Mutating a minibinder against a NifU N-terminal domain

The target is a NifU N-terminal domain-containing protein from the NIF system of iron-sulfur cluster assembly.

Target sequence: MGEMKDADAIGEVGNPVCGDLMYIYIKVEEKNGTEIINDISFQTFGCAAAIATSSMITELAKGKALDDAMKISRSDVAESLDGLPPIKLHCSNLAADGLQDAIKKYRERK

Starting minibinder, 71 residues: SPSYNRRLLKEAIKIILYNGDGGEDPPFEVNFTEEEKKAAIEIFREHYKGRMPPERLEERVAKLKAVLGIN

Predicted structure:
């Protein structure tokens, strides 16, 4: 399922150059004083690179502490796919930005 | 198995990354058995169900089938 109705925060990012739009949903749980991403999902209305990188960001981020998830870079996502076509690089950076936006919004609620 | 499903999904995603929007040849070989090809289609469809518009999902499934040589 893409939409997460009980999400603690939702990142929303778009790229006006490609017209891509992405939602990143996170659910946060506290374990021993550390907030972790307990669950993560996405919906993507964009190119194949946006879709592929959205899938990979959710795998990389699940179970991470929020500070560690904030460090997941565009290059980490590209490496998880064994590289990206060069023409797709600018379209594919939304996944990391979307996750960071979700975490920022979660922290602003407190 | 989760690792088996993840391998098939990742390879399907990579195929679509190169072919899904423009018909580019991937820079890698696809070495699926016939059983794996059928499984990869269903794993890909289930993974993206509700995560992209249904019409776009079926377009990408059709392209995946074409690359894998499935009717």
């Amino acid at each position: 399922m893409g939409e997460m109705k009980d999400a603690d925060a939702i990142g929303e990012v778009g790229n006006p150059v490609c017209g891509d739009l992405m939602y990143i949903y996170i659910k946060v749980e506290e374990k021993n004083g550390t907030e972790i991403i307990n669950d993560i999902s996405f919906q993507t209305f964009g190119c194949a690179a946006a879709i592929a990188t959205s899938s990979m960001i959710t795998e990389l981020a699940k179970g991470k502490a929020l500070d560690d998830a904030m460090k997941i870079s565009r290059s980490d996502v590209a490496e998880s796919l064994d590289g990206l076509p060069p023409i797709k690089l600018h379209c594919s950076n939304l996944a990391a930005d979307g996750l960071q936006d979700a975490i920022k919004k979660y922290r602003e609620r407190k | 198995s989760p690792s088996y499903n993840r391998r098939l999904l990742k390879e399907a995603i990579k195929i679509i990354l190169y072919n899904g929007d423009g018909g580019e040849d991937p820079p890698f070989e696809v070495n699926f058995t016939e059983e794996e090809k059928k499984a990869a289609i269903e794993i890909f469809r289930e993974h993206y169900k509700g995560r992209m518009p249904p019409e776009r999902l079926e377009e990408r499934v059709a392209k995946l089938k074409a690359v894998l040589g499935i009717n």

The site centers on a target helix bearing A48, A49, I51, A52 and S55. It is flanked by a strand running from S41 to F45 and a loop running from D82 to P85. The binder lays its first helix against the target's helix and loop, while its second helix and the loop after it reach toward the strand.

All structures and binding effects described here are computed, and none has been measured. Each trial makes one mutation in the template, meaning the best design so far, and is judged against it.

Trial 1 changes L to A at position 17, which is predicted to be advantageous. In the binder's first helix, L17 rests against target A49, L84 and P85, whereas alanine only grazes this patch. Binder K14, Y18 and R60 gain contacts with target L81, L84 and A48, respectively, although binder D21 loses its salt bridge to target K88. A smaller side chain may let the surrounding surfaces settle together. A17 joins the template.

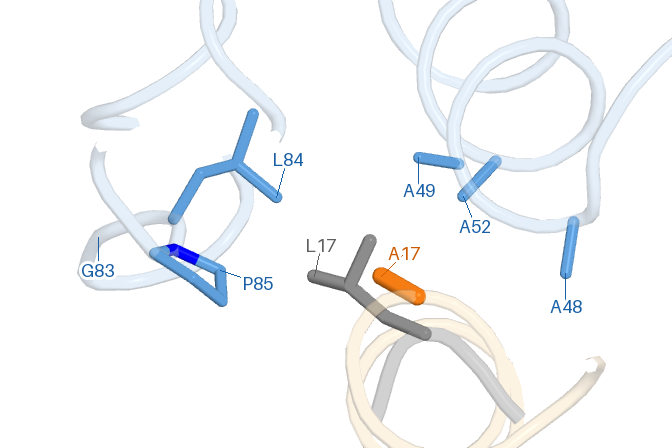
L to A at position 17, with the old side chain gray, the new one orange, and target residues, including A49, L84 and P85, blue. Only one of the repeated predictions is pictured each time, with dashes for its possible hydrogen bonds; the text follows the consensus of the predictions, so the two can differ.

Trial 2, D to W at position 21, gives a predicted loss. The binder's loop aspartate touches target A48 and hydrogen bonds to its backbone. Tryptophan instead lies against target L84 and K88, bonding to K88 through its own backbone. The new contacts apparently do not repay the loss of a short polar anchor.

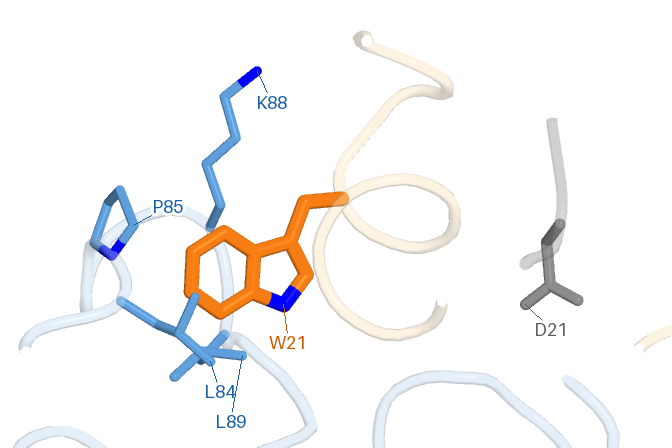
D to W at position 21 near target L84, P85 and K88, with the old binder laid onto the new pose.

In trial 3, I to L at position 13 is predicted to be damaging. Both side chains reach from the first helix to target A52, but binder Y48 no longer nestles against target S55. Since the two are equal in size and similarly hydrophobic, the place where the side chain branches probably matters.

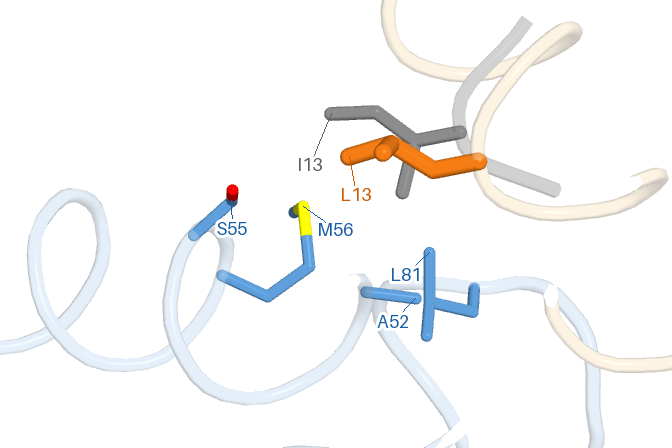
I to L at position 13, with target A52, S55, M56 and L81.

Trial 4 changes P to E at position 26, and the variant is predicted to bind worse. Neither residue makes lasting contact with the target from this loop, and the only difference is an added contact between binder D21 and target C47. The contacts do not explain the loss, though proline may help by stiffening the loop.

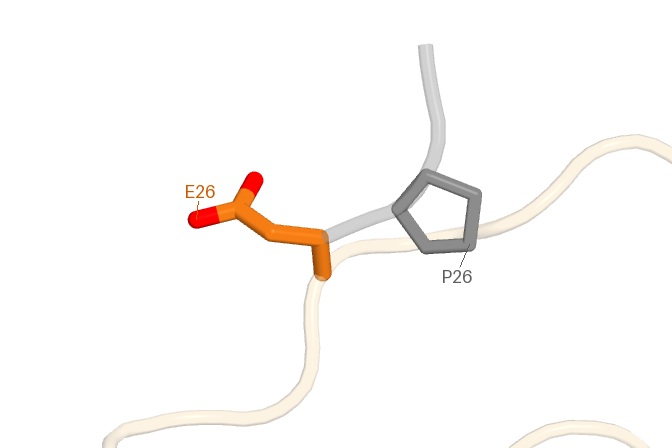
P to E at position 26, with the old binder laid onto the new pose and no target residue near enough to draw.

Trial 5, A to G at position 17, is predicted to be damaging. Like alanine, glycine only brushes target A48, A49, A52 and L84. It also removes the methyl group and makes a helix less stable. With both leucine and glycine faring worse than alanine, this position seems to suit a small residue that still favors a helix.

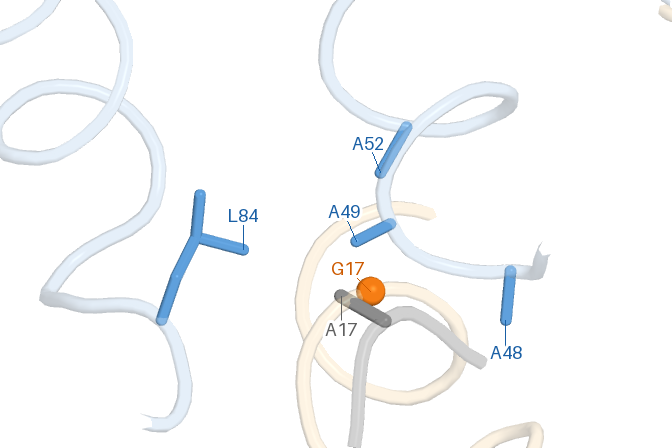
A to G at position 17, with target A48, A49, A52 and L84.

In trial 6, I to V at position 13 brings a predicted loss. Valine still meets target A52, and binder D21 regains its salt bridge to target K88, but binder R60 loses touch with target A48. Valine keeps isoleucine's branching with one carbon fewer, which suggests that reach matters here as well as shape.

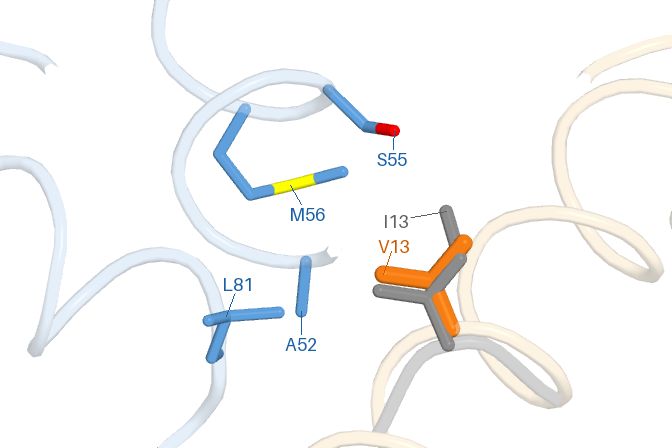
I to V at position 13, with target A52, S55, M56 and L81.

Trial 7 changes R to L at position 60, for a predicted gain. From the third helix, arginine touches target A48 and hydrogen bonds to the backbone of target G46. Leucine only skims target A48 and I51, but binder R56 takes over the bond to G46. The likely benefit is that the bond survives while a nonpolar residue faces a nonpolar patch. L60 is carried forward with A17.

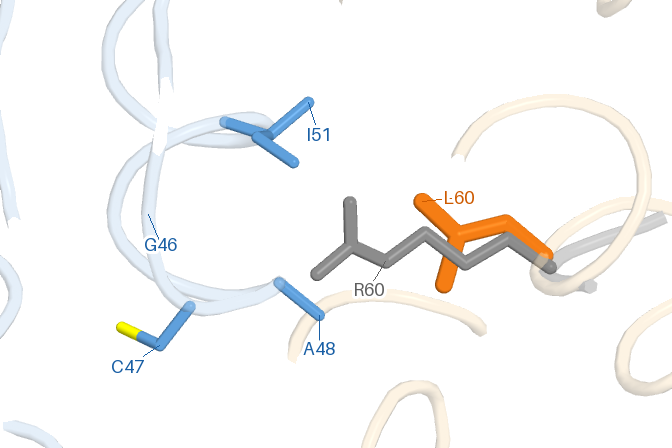
R to L at position 60, with target G46, C47, A48 and I51.

Trial 8, R to T at position 51, is predicted to be strongly damaging. In the loop after the second helix, arginine lies along target M1, G2 and F42 and shares a backbone hydrogen bond with target T44. Threonine keeps all of this except the contact with G2. That small difference hardly explains so large a loss, but a side chain branched next to the backbone may suit the loop poorly.

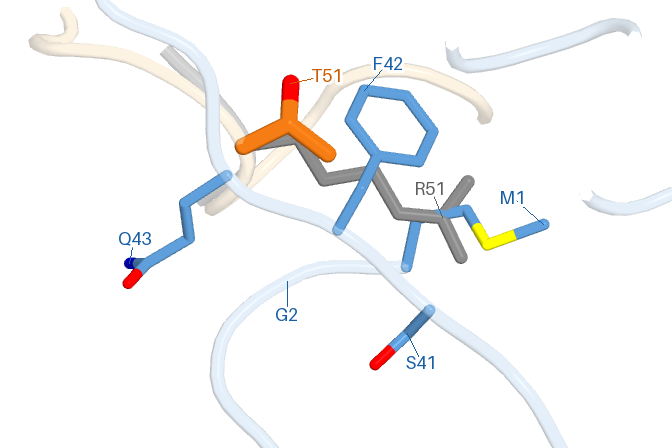
R to T at position 51, with target M1, G2, F42 and Q43.

In trial 9, Y to I at position 48 gives a large predicted loss. This second-helix tyrosine fits against target F42, I51 and S55 and hydrogen bonds to S55. Isoleucine scarcely reaches them, and the backbone of binder G50 loses its bond to target Q43. Hydrophobicity alone seems a poor substitute for a long aromatic side chain with a polar tip.

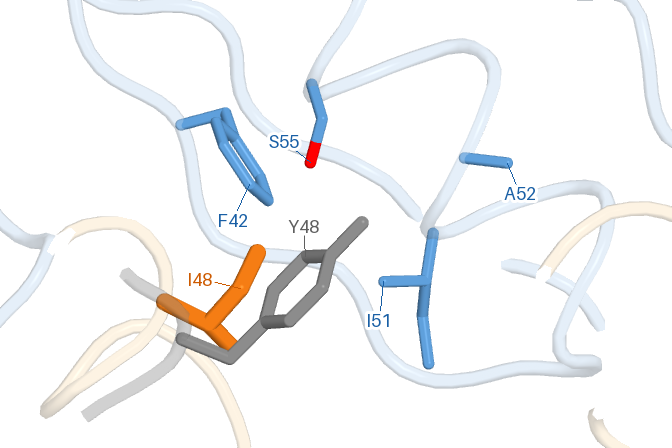
Y to I at position 48, with target F42, I51, A52 and S55.

Trial 10 changes Y to E at position 48, and the variant is predicted to bind far worse. No reliable pose emerges, so its contacts cannot be read. Plausibly, it is costly to remove the ring and put a charge beside the hydrophobic target residues F42 and I51.

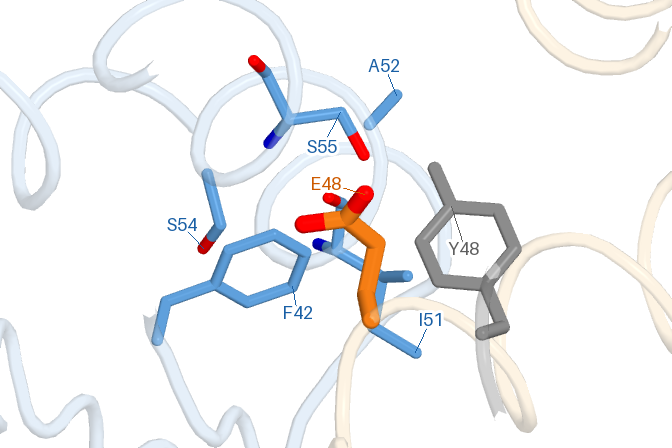
Y to E at position 48 near target F42, I51 and S55, with the variant laid onto the template's pose.

Trial 11, I to T at position 13, is predicted to be severely damaging. Isoleucine covers target A52, whereas the threonine variant cannot be placed on the target with confidence. Threonine is shaped much like valine but carries a hydroxyl, so its larger penalty suggests that this spot needs to stay nonpolar.

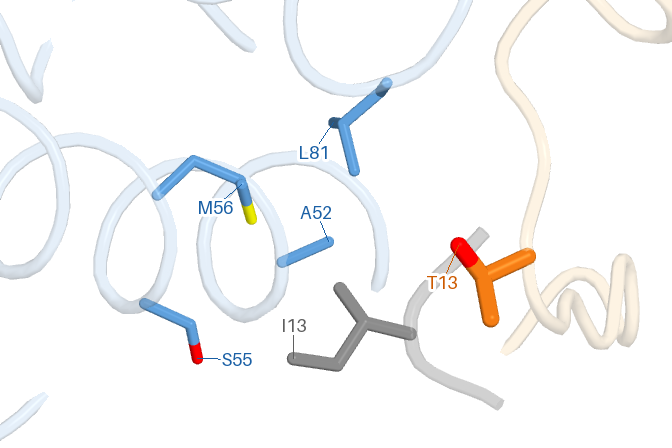
I to T at position 13 near target A52, M56 and L81, with the variant laid onto the template's pose.

In trial 12, D to M at position 21 produces a large predicted loss. In the current template, aspartate touches target C47 and A48, hydrogen bonds to the A48 backbone and pairs with target K88. The variant's pose is uncertain. Like tryptophan, methionine lacks the carboxylate behind those polar interactions, which may be why neither replaces it well.

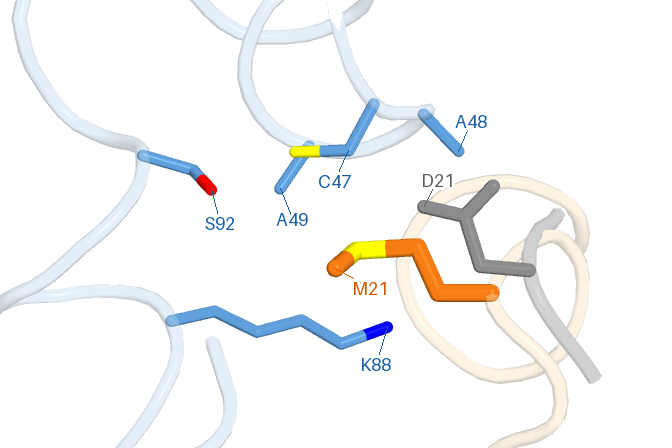
D to M at position 21, with target C47, A48, A49 and K88.

Trial 13 changes G to I at position 20, which is predicted to be highly damaging. Both loop residues make only glancing contact with target A48, though binder Y48 loses its close fit against target S55. The local contacts leave the result unexplained. Glycine may permit a backbone turn that isoleucine cannot easily adopt.

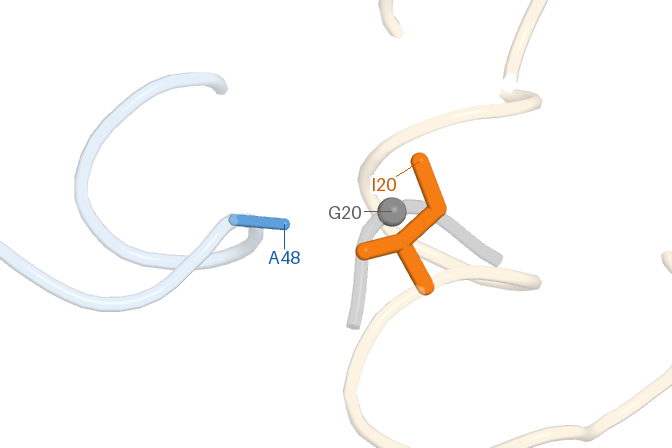
G to I at position 20, with target A48.

Trial 14, R to I at position 51, yields a variant predicted to bind much worse. Isoleucine still meets target M1 and F42 but loses target G2 and the backbone bond to target T44. Its binder neighbors G50 and P53 also let go of target Q43 and F45, respectively. As with threonine, a short, branched residue seems ill suited here, and this time the loop's hold on the strand loosens.

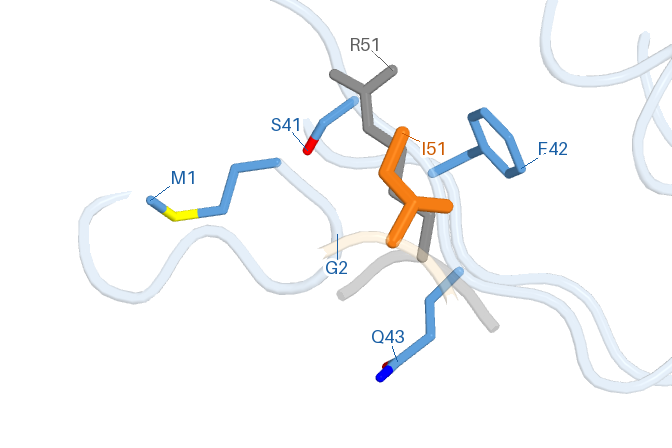
R to I at position 51, with target M1, G2, F42 and Q43.

In trial 15, M to I at position 52 is predicted to be advantageous. Either loop residue sits against target I51, but now binder L60 also closes onto it, and binder Y18 gains contact with target G83. The less flexible isoleucine may organize a snugger hydrophobic cluster around target I51. I52 enters the template alongside A17 and L60.

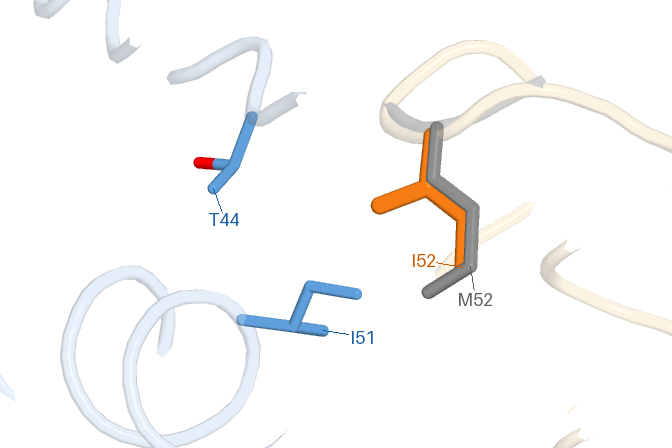
M to I at position 52, with target T44 and I51.

Trial 16 changes Y to E at position 48 in this updated template, for a predicted loss. Glutamate keeps a hydrogen bond to target S55 but gives up the ring's fit against target F42, I51 and S55, and binder H47 loses its own bond to S55. The penalty is milder than in trial 10, so context appears to matter, yet a hydrogen bond alone does not seem to replace tyrosine.

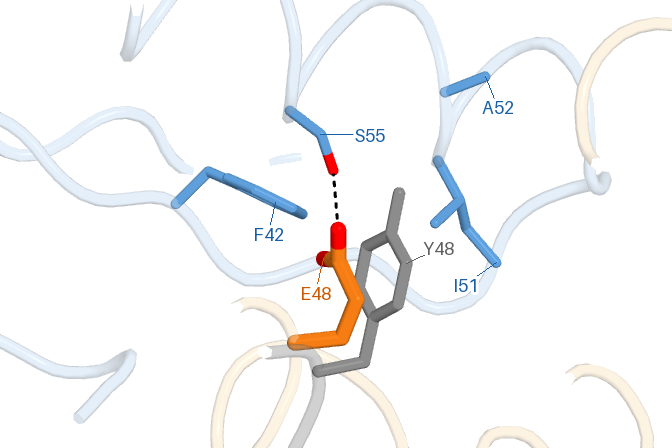
Y to E at position 48, with target F42, I51, A52 and S55.

Trial 17, H to Q at position 47, is predicted to be very damaging. In the second helix, histidine both leans on target S55 and hydrogen bonds to it. Glutamine keeps only the bond, while binder Y48 loses its bond to S55 and binder E11 comes near the like-charged target D82. The histidine ring may help hold the polar arrangement around that serine in place.

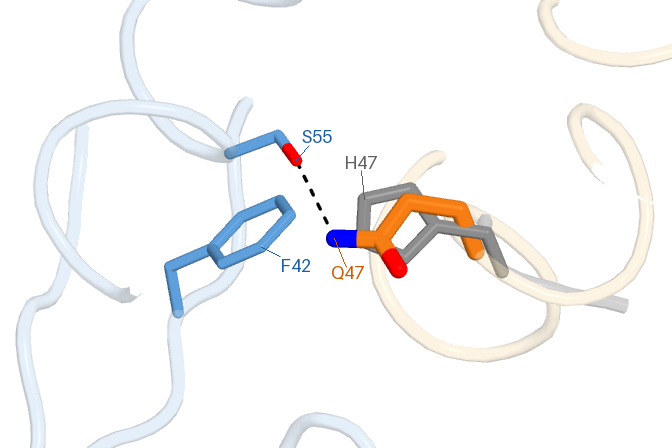
H to Q at position 47, with target F42 and S55.

In trial 18, Y to A at position 48 causes a large predicted loss. Alanine keeps none of tyrosine's contacts, and binder K10 loses its hydrogen bond to the backbone of target S80. Binder R6 and L9 find new contacts with target E59, but these apparently cannot make up for the missing ring.

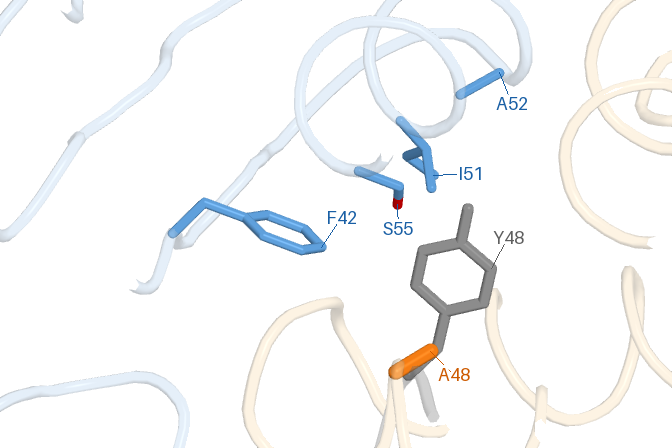
Y to A at position 48, with target F42, I51, A52 and S55.

The best design overall is the template from trial 15, which combines L to A at position 17, M to I at position 52 and R to L at position 60. It is predicted to bind far better than the starting design, and its interface is modelled with confidence.

Final sequence: SPSYNRRLLKEAIKIIAYNGDGGEDPPFEVNFTEEEKKAAIEIFREHYKGRIPPERLEELVAKLKAVLGIN

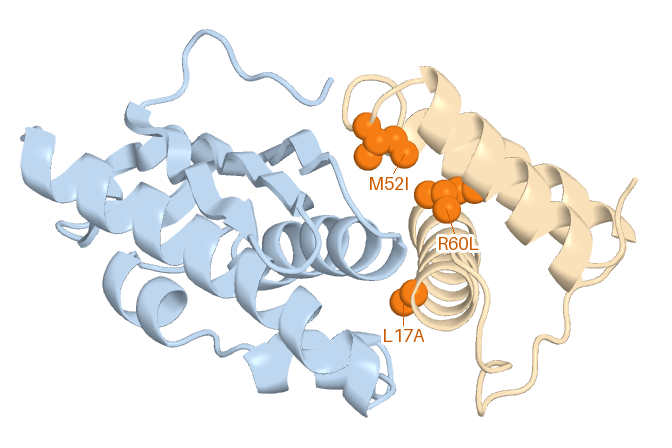
The whole final complex, with the target pale blue, the binder pale orange and the side chains that differ from the start as orange spheres.

The predictions favor a binder that meets the target's central helix with closely fitted nonpolar side chains: isoleucine at position 13 over target A52, a small alanine at 17, and isoleucine at 52 with leucine at 60 around target I51. They also favor rings that can hydrogen bond, with binder H47 and Y48 sharing target S55 and the tyrosine covering target F42 and I51.

Around this core, the favored design ties itself to the target's backbone, through binder D21 to target A48, R51 to T44, R56 to G46 and K10 to S80. Binder K14 and Y18 hold the target loop from D82 to P85, although no trial tests positions 10, 14, 18 or 56. The predictions argue against leucine or glycine at 17, a reshaped or polar residue at 13, hydrophobic replacements for the aspartate at 21, short branched residues at 51 and the loss of either ring at 47 or 48. They also favor keeping binder G20 and P26, which touch the target little or not at all but may shape the loop that presents D21.